A phenylalanine at the end of a strand marks this site on an acyl-CoA thioesterase from Rhodobacterales. The starting 63-residue minibinder pairs its third strand with that target strand and lays its helix across the neighbouring loops. All structures and effects on binding here are computed, not measured.

Target: MPVPLPRFDTLSPGALAIAKVPGDWPFGIADAVRFNELDVLNHANNAAYVSWLENVRIAYFMDYGITDYVSEDRPTIVMRNLEIDFREPLHLAERYVVTARSVEYGRSSWRMENAIFRDGAVAATATCILVTTTPDGRAAAPLRPGIIEAITTRDGARPRG

Starting binder: MKKIYIIKIEDDDGSDSGIITLYVNGEKIELTEEEFEEFIAKLKEEAFKNEDVVVKIVIDYIR

Folding the sequences together gives this model.
Amino acid sequence: MPVPLPRFDTLSPGALAIAKVPGDWPFGIADAVRFNELDVLNHANNAAYVSWLENVRIAYFMDYGITDYVSEDRPTIVMRNLEIDFREPLHLAERYVVTARSVEYGRSSWRMENAIFRDGAVAATATCILVTTTPDGRAAAPLRPGIIEAITTRDGARPRG
Amino acid sequence: MKKIYIIKIEDDDGSDSGIITLYVNGEKIELTEEEFEEFIAKLKEEAFKNEDVVVKIVIDYIR
Repeated sequence: MPVPLPRFDTLSPGALAIAKVPGDWPFGIADAVRFNELDVLNHANNAAYVSWLENVRIAYFMDYGITDYVSEDRPTIVMRNLEIDFREPLHLAERYVVTARSVEYGRSSWRMENAIFRDGAVAATATCILVTTTPDGRAAAPLRPGIIEAITTRDGARPRG
Repeated sequence: MKKIYIIKIEDDDGSDSGIITLYVNGEKIELTEEEFEEFIAKLKEEAFKNEDVVVKIVIDYIR
């Protein structure tokens, strides 16, 4: 019987520690820099970072049970804001780890921090604001209790204010 | 003394124009996609070489 391939190279806290990723990150994914992700200086381009941060969010939501992306009753989540600080370049075929941690939440939104590591060194950091909305995306909706439970239990997220 | 570049990218509407609008420390700049890639690559390089240079990209999706 063939063994199913994983959707993401997902890293638990134990696996992150084995990979010598610093900090107290609860979750991450690993991947490698692809040829089409290089800029004119042969470093990972800006769009690559955005895509990697999206990939870790998707993996995170699925692993935390926040959404399966297919159920009719799934939450609608949009990103209001993304900020990226660049620190070290990444080069073709280099392995990296992208981490995620939810740090605080409010009525309809929460804040996630991310980092991108190469060989245990920080290559970039990011933060984003995530908002649950009505199904049509037009209005903010209260965070579901299941989202709050997942991010507080696994990540230690705190209520704002 | 740190040199900080805050690069705000306007919300992308999915247009095929190939023009990207950004604000570098408040100054509006319009670039083709190729010019944008090169511009950002050069700014990131300054940050990679010098810890006193900070490059932060900010994308706001709410109008």

Each mutant is built on the current lead, the best design so far, and compared with it. Substitutions are always in the binder.

True or false: Phe48 to Tyr with Ile57 to Leu boosts affinity.

Result: True, predicted affinity rises, and both substitutions are carried forward. On the helix, Tyr48 keeps the old ring's contacts with target His43 and the stretch from Phe86 to Pro89. On the third strand, Leu57 retains a backbone hydrogen bond to target Ile84 and contact with Phe86, and now also nestles against Ile84. A snugger hydrophobic fit may help, though either substitution could be responsible.

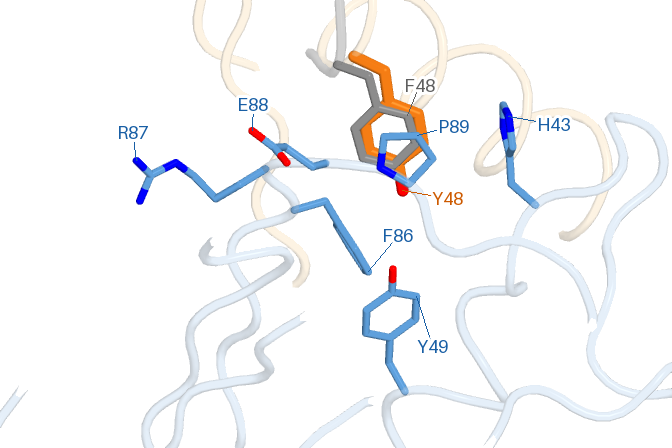
Phe48 to Tyr beside target His43, Phe86 and Pro89, with the old side chain gray, the new one orange and target residues blue. Throughout, dashed lines are the polar contacts of just the one model drawn; the description keeps to bonds found in a majority of the models.

Glu37 to Lys with Val55 to Arg: keep or toss?

Result: Toss; predicted binding is far worse. Glu37, on the helix, only brushes target Asn45 and Asn46, while Val55, on the third strand, makes a backbone hydrogen bond with target Phe86. The mutant cannot be placed reliably, so neither new positive charge can be singled out.

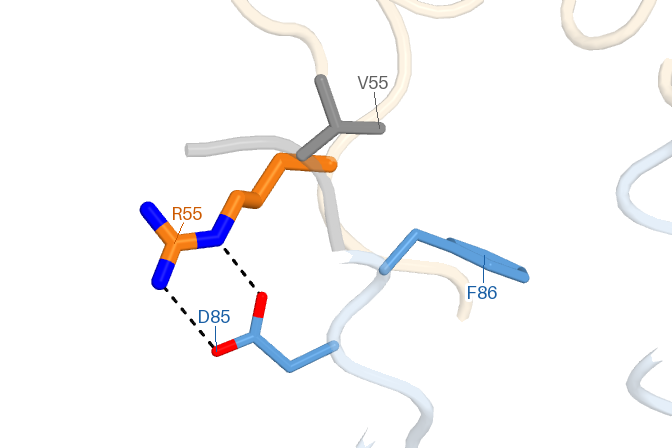
Val55 to Arg, with target Asp85 and Phe86.

Would Glu45 to Tyr with Leu57 to Gln disrupt binding?

Result: Yes, severely, according to the prediction, which finds no dependable binding arrangement. In the lead, the helix's Glu45 touches target Leu41 and hydrogen-bonds to His43. A bulky ring may not fit there, and polar Gln57 may suit target Ile84 and Phe86 poorly.

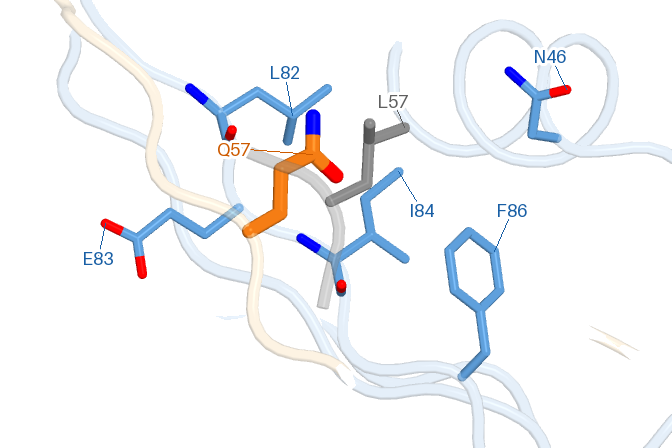
Leu57 to Gln near target Ile84 and Phe86, with the mutant laid onto the earlier design's pose.

Does Val55 to Tyr with Ile59 to Tyr improve binding, or is it a liability?

Result: It is a large predicted liability. The original residues pair through their backbones with target Phe86 and Leu82 respectively, and Ile59 also leans on Leu82. Two large rings might crowd this strand pairing, but the mutant's placement is too uncertain to tell.

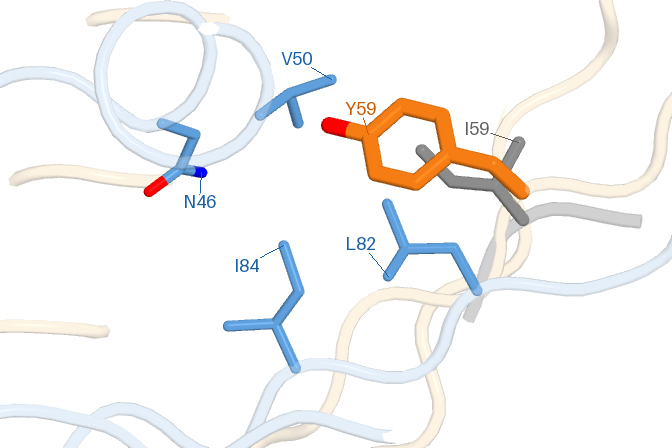
Ile59 to Tyr, with target Val50, Leu82 and Ile84.

Does Glu45 to Asp make this a weaker binder?

Result: No, it is predicted to be stronger and becomes the current lead. Asp45 still touches target Leu41 and rests against His43 in place of the old hydrogen bond. The charge is unchanged, so the shorter side chain probably fits this loop better.

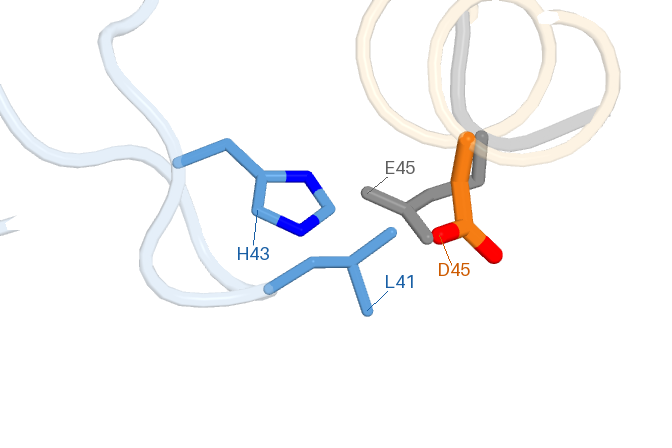
Glu45 to Asp, with target Leu41 and His43.

Is the mutant with Ile40 to Met and Lys44 to Gln a better binder than the current lead?

Result: Yes, it is computed to be better, and both helix substitutions stay. Met40 touches target Asn46, as Ile40 did. Gln44 keeps contact with target Phe86 but gives up the lysine's salt bridge to Asp39 and hydrogen bond to the Ala44 backbone. Binder Ala41 gains contact with target Leu41, while binder Glu37 loses a hydrogen bond to Asn46. These contacts do not explain the gain, but the salt bridge appears dispensable.

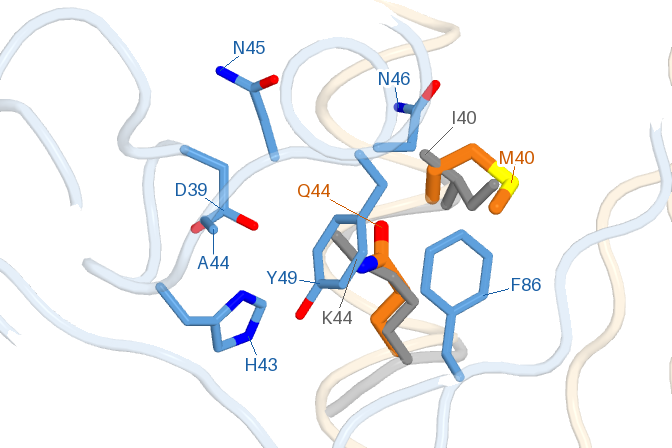
Lys44 to Gln and Ile40 to Met, with target Asp39, Ala44, Asn46 and Phe86.

True or false: Phe36 to Val with Tyr48 to His boosts affinity.

Result: False; predicted affinity falls sharply. His48 holds on to target Glu88 and Pro89 but loses His43, Phe86 and Arg87, suggesting that the smaller ring cannot span this surface. On the helix, Val36 loses the phenylalanine's faint contact with target Asn46 and may share the blame.

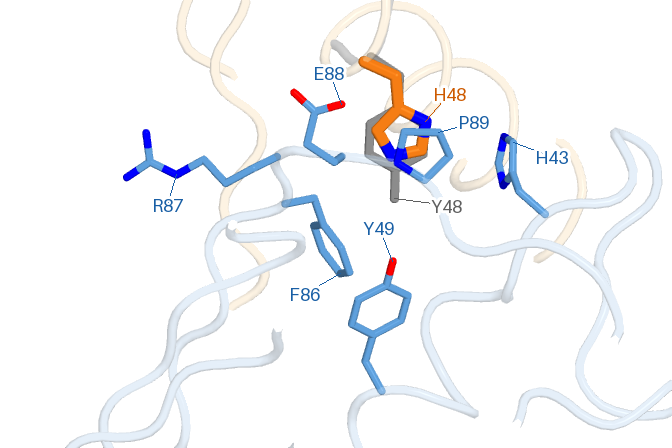
Tyr48 to His, with target His43, Phe86, Arg87, Glu88 and Pro89.

Gly14 to Phe: keep or toss?

Result: Either, as predicted binding hardly changes; the lead stays. Neither residue at this loop position engages the target steadily. Binder Lys56 loses contact with target Asp85 at no evident cost.

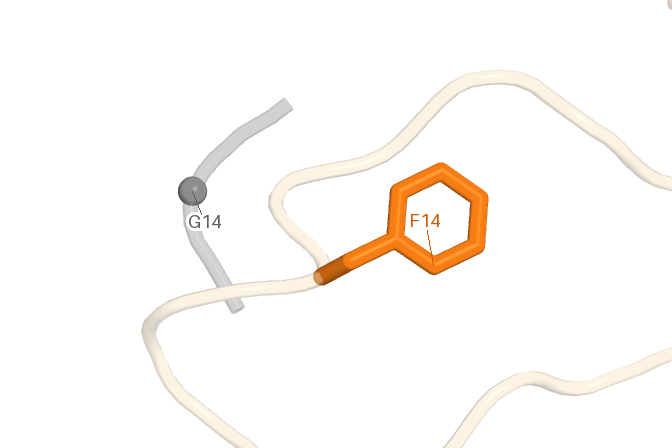
Gly14 to Phe, with the old binder laid onto the new pose and no target residue close enough to draw.

Would Glu37 to Asn with Lys56 to Glu disrupt binding?

Result: No, modelled binding looks undisturbed, and the lead stands. Asn37 turns a glancing contact with target Asn46 into a hydrogen bond. On the third strand, Glu56 trades contact with target Asp85 for a position near the like-charged Glu83. The effects may cancel, or both may be small.

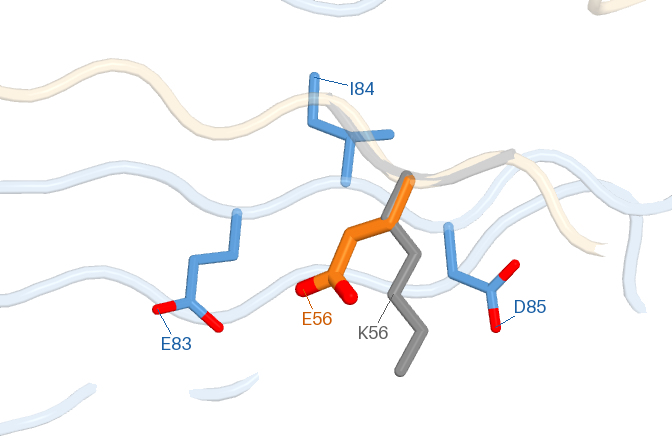
Lys56 to Glu, with target Glu83, Ile84 and Asp85.

Does Phe36 to Ala with Val58 to Gly improve binding, or is it a liability?

Result: It is a predicted liability. Ala36 has no lasting target contact. Val58 lies against target Glu83, which Gly58 only skims, and binder Ile59 and Ala41 lose contact with target Leu82 and Leu41 respectively. Flexible glycine may loosen the strand, though the missing ring could also account for the drop.

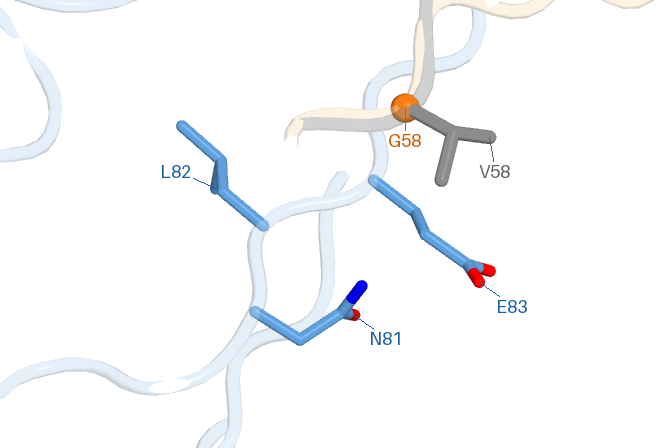
Val58 to Gly, with target Asn81, Leu82 and Glu83.

Does Phe36 to Glu make this a weaker binder?

Result: Yes, it is predicted to be weaker. Glu36 loses only a marginal contact with target Asn46, and binder Gln44 gains one there, so the contacts explain little. The phenylalanine may instead support the binder's fold and hold the helix in position.

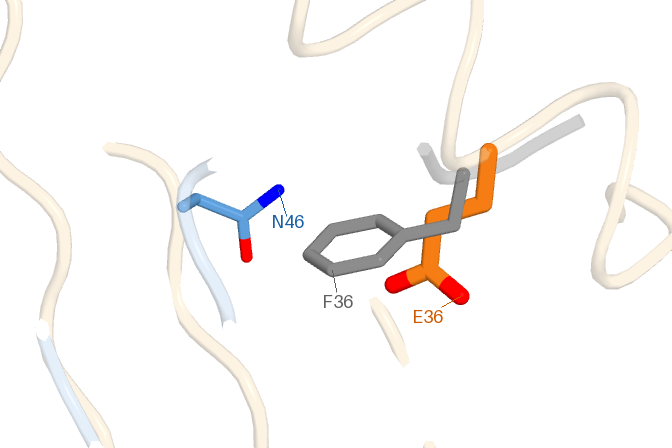
Phe36 to Glu, with target Asn46.

Is the mutant with Phe36 to Ser and Val55 to Met a better binder than the current lead?

Result: No, it is computed to be poorer. Met55 keeps the backbone bond to target Phe86 and adds side-chain contact with it, and binder Gln44 gains a hydrogen bond to the target's Asn46 backbone. Ser36, however, makes no consistent target contact. Losing Phe36 is a plausible cause, which leaves the effect of Met55 unknown.

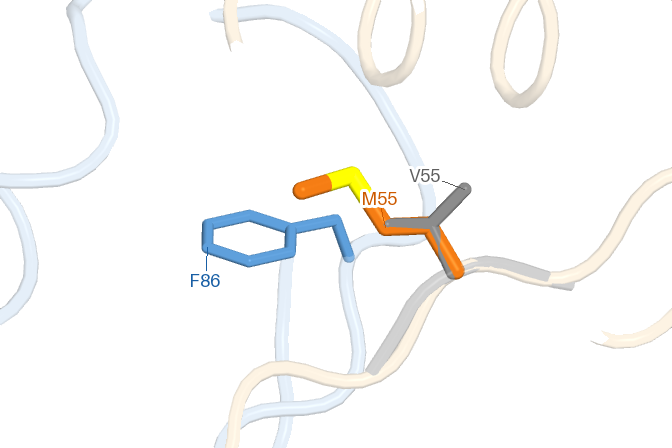
Val55 to Met, with target Phe86.

True or false: Ala41 to Asn with Leu57 to Met boosts affinity.

Result: False; predicted affinity drops steeply. Ala41 sits against target Asp39 and Leu41, whereas Asn41 keeps only Asp39. Met57 preserves the backbone bond to target Ile84 and contact with Phe86, but its side chain leaves Ile84 for Asn46. Either lost hydrophobic contact could matter.

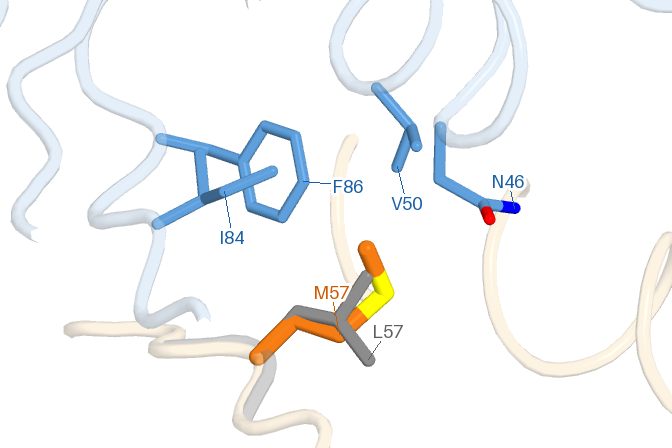
Leu57 to Met, with target Asn46, Val50, Ile84 and Phe86.

Leu22 to Tyr with Asp60 to Asn: keep or toss?

Result: Keep; predicted binding improves, and this mutant becomes the lead. On the third strand, Asp60 only grazes target Arg80 and Asn81, while Asn60 hydrogen-bonds to Asn81. Binder Glu37 also regains its bond to target Asn46, although binder Ala41 slips off target Leu41. The amide is the more direct explanation, but Tyr22, on the second strand and without steady target contact, could help through the fold.

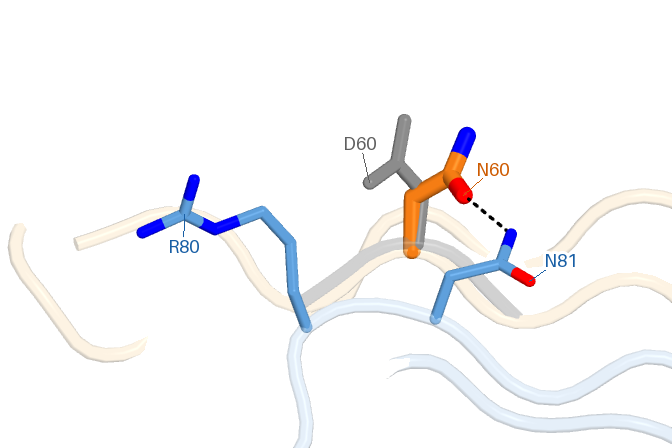
Asp60 to Asn, with target Arg80 and Asn81.

Would Gly14 to Phe with Glu51 to Pro disrupt binding?

Result: No, predicted binding is about the same, and neither is adopted. Both positions lie in loops and lack stable target contacts before and after, which probably explains their tolerance.

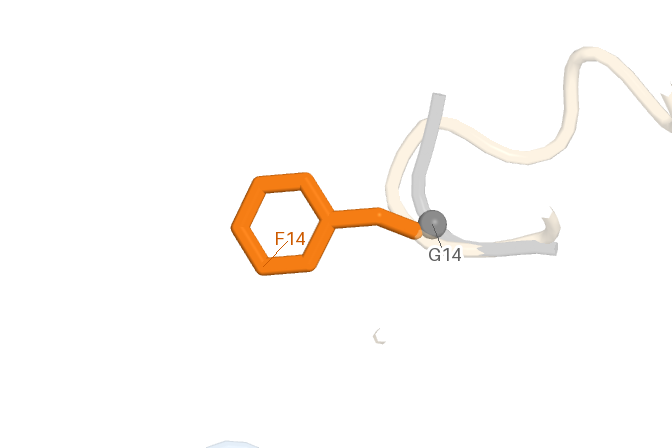
Gly14 to Phe, with no target residue near enough to draw.

Does Ile4 to Glu with Gly14 to Phe improve binding, or is it a liability?

Result: Neither; it is computed to be neutral, so the lead stays. Position 4, on the first strand, has no regular contact with the target as either residue, and the same holds for position 14.

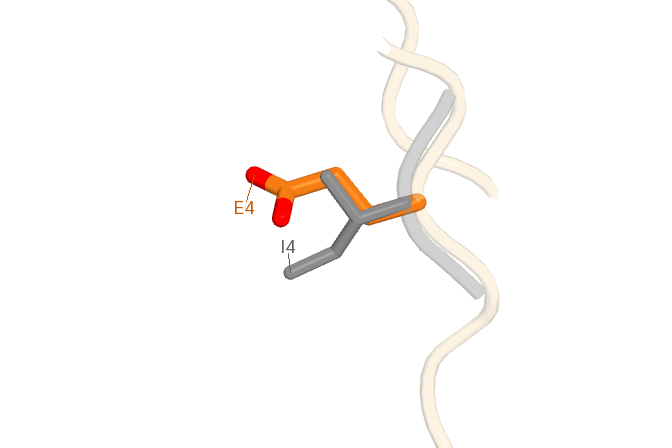
Ile4 to Glu, with no target residue within drawing range.

Does Gly14 to Phe alone make the current lead a weaker binder?

Result: No, just equivalent in the prediction, and it is not adopted. The added ring again finds no steady partner on the target.

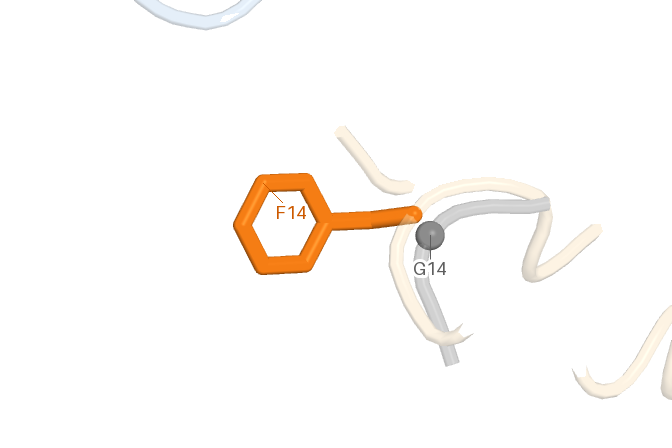
Gly14 to Phe, with no target residue close enough to show.

Is the mutant with Glu37 to Gln and Gln44 to Arg a better binder than the current lead?

Result: No, the two are predicted to be on par, and the lead stands. Arg44 keeps contact with target Asn46 and Phe86, reaches Asn45, and restores the Asp39 salt bridge and the hydrogen bond to the Ala44 backbone. Gln37 loses the hydrogen bond to target Asn46, and binder Leu57 also loses contact there. Gains may offset losses, or the salt bridge may simply be worth little.

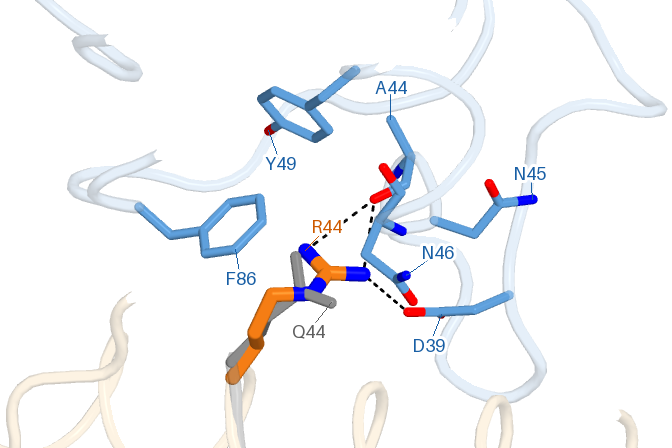
Gln44 to Arg, with target Asp39, Ala44, Asn45, Asn46 and Phe86.

The best design overall carries Leu22 to Tyr, Ile40 to Met, Lys44 to Gln, Glu45 to Asp, Phe48 to Tyr, Ile57 to Leu and Asp60 to Asn. It is predicted to bind far better than the starting binder, with a confidently modelled interface.

Final binder: MKKIYIIKIEDDDGSDSGIITYYVNGEKIELTEEEFEEFMAKLQDEAYKNEDVVVKLVINYIR

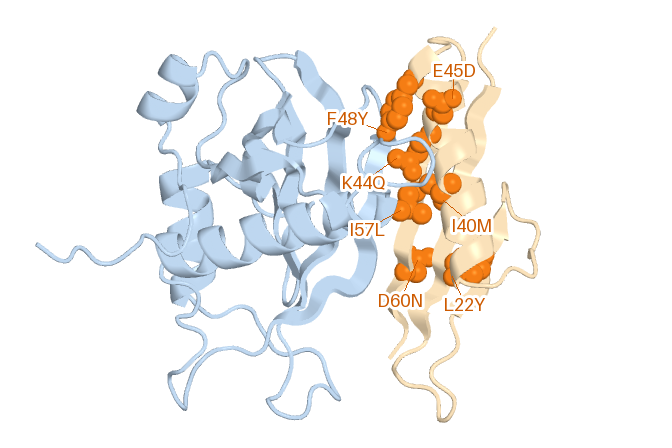
The whole final complex, with the target pale blue, the binder pale orange and side chains that differ from the start as orange spheres.

For this target, the predictions favor a strand whose backbone pairs with target Phe86, Ile84, Leu82 and Arg80, here through binder Val55, Leu57, Ile59 and Tyr61. Moderately sized, branched hydrophobic side chains suit positions 55 to 59 wherever they meet Phe86, Ile84 or Leu82, with Val58 beside target Glu83 and an amide at 60 for target Asn81.

On the helix, they favor a large aromatic ring at 48 spanning target His43 and Phe86 to Pro89, a short Asp45 against target Leu41 and His43, and a small Ala41 near target Asp39. Met40 and Gln44 sit well by target Asn46, with no apparent need for a positive charge at 44. Phe36 is worth preserving despite its slight contact, while loop position 14 offers no predicted gain from added bulk.

The predictions disfavor replacing Phe36 with smaller or charged residues. They also caution against bulky side chains at 45, 55 or 59, Asn41, His48, Gln or Met at 57, and Gly58, although each of these appears only alongside another substitution.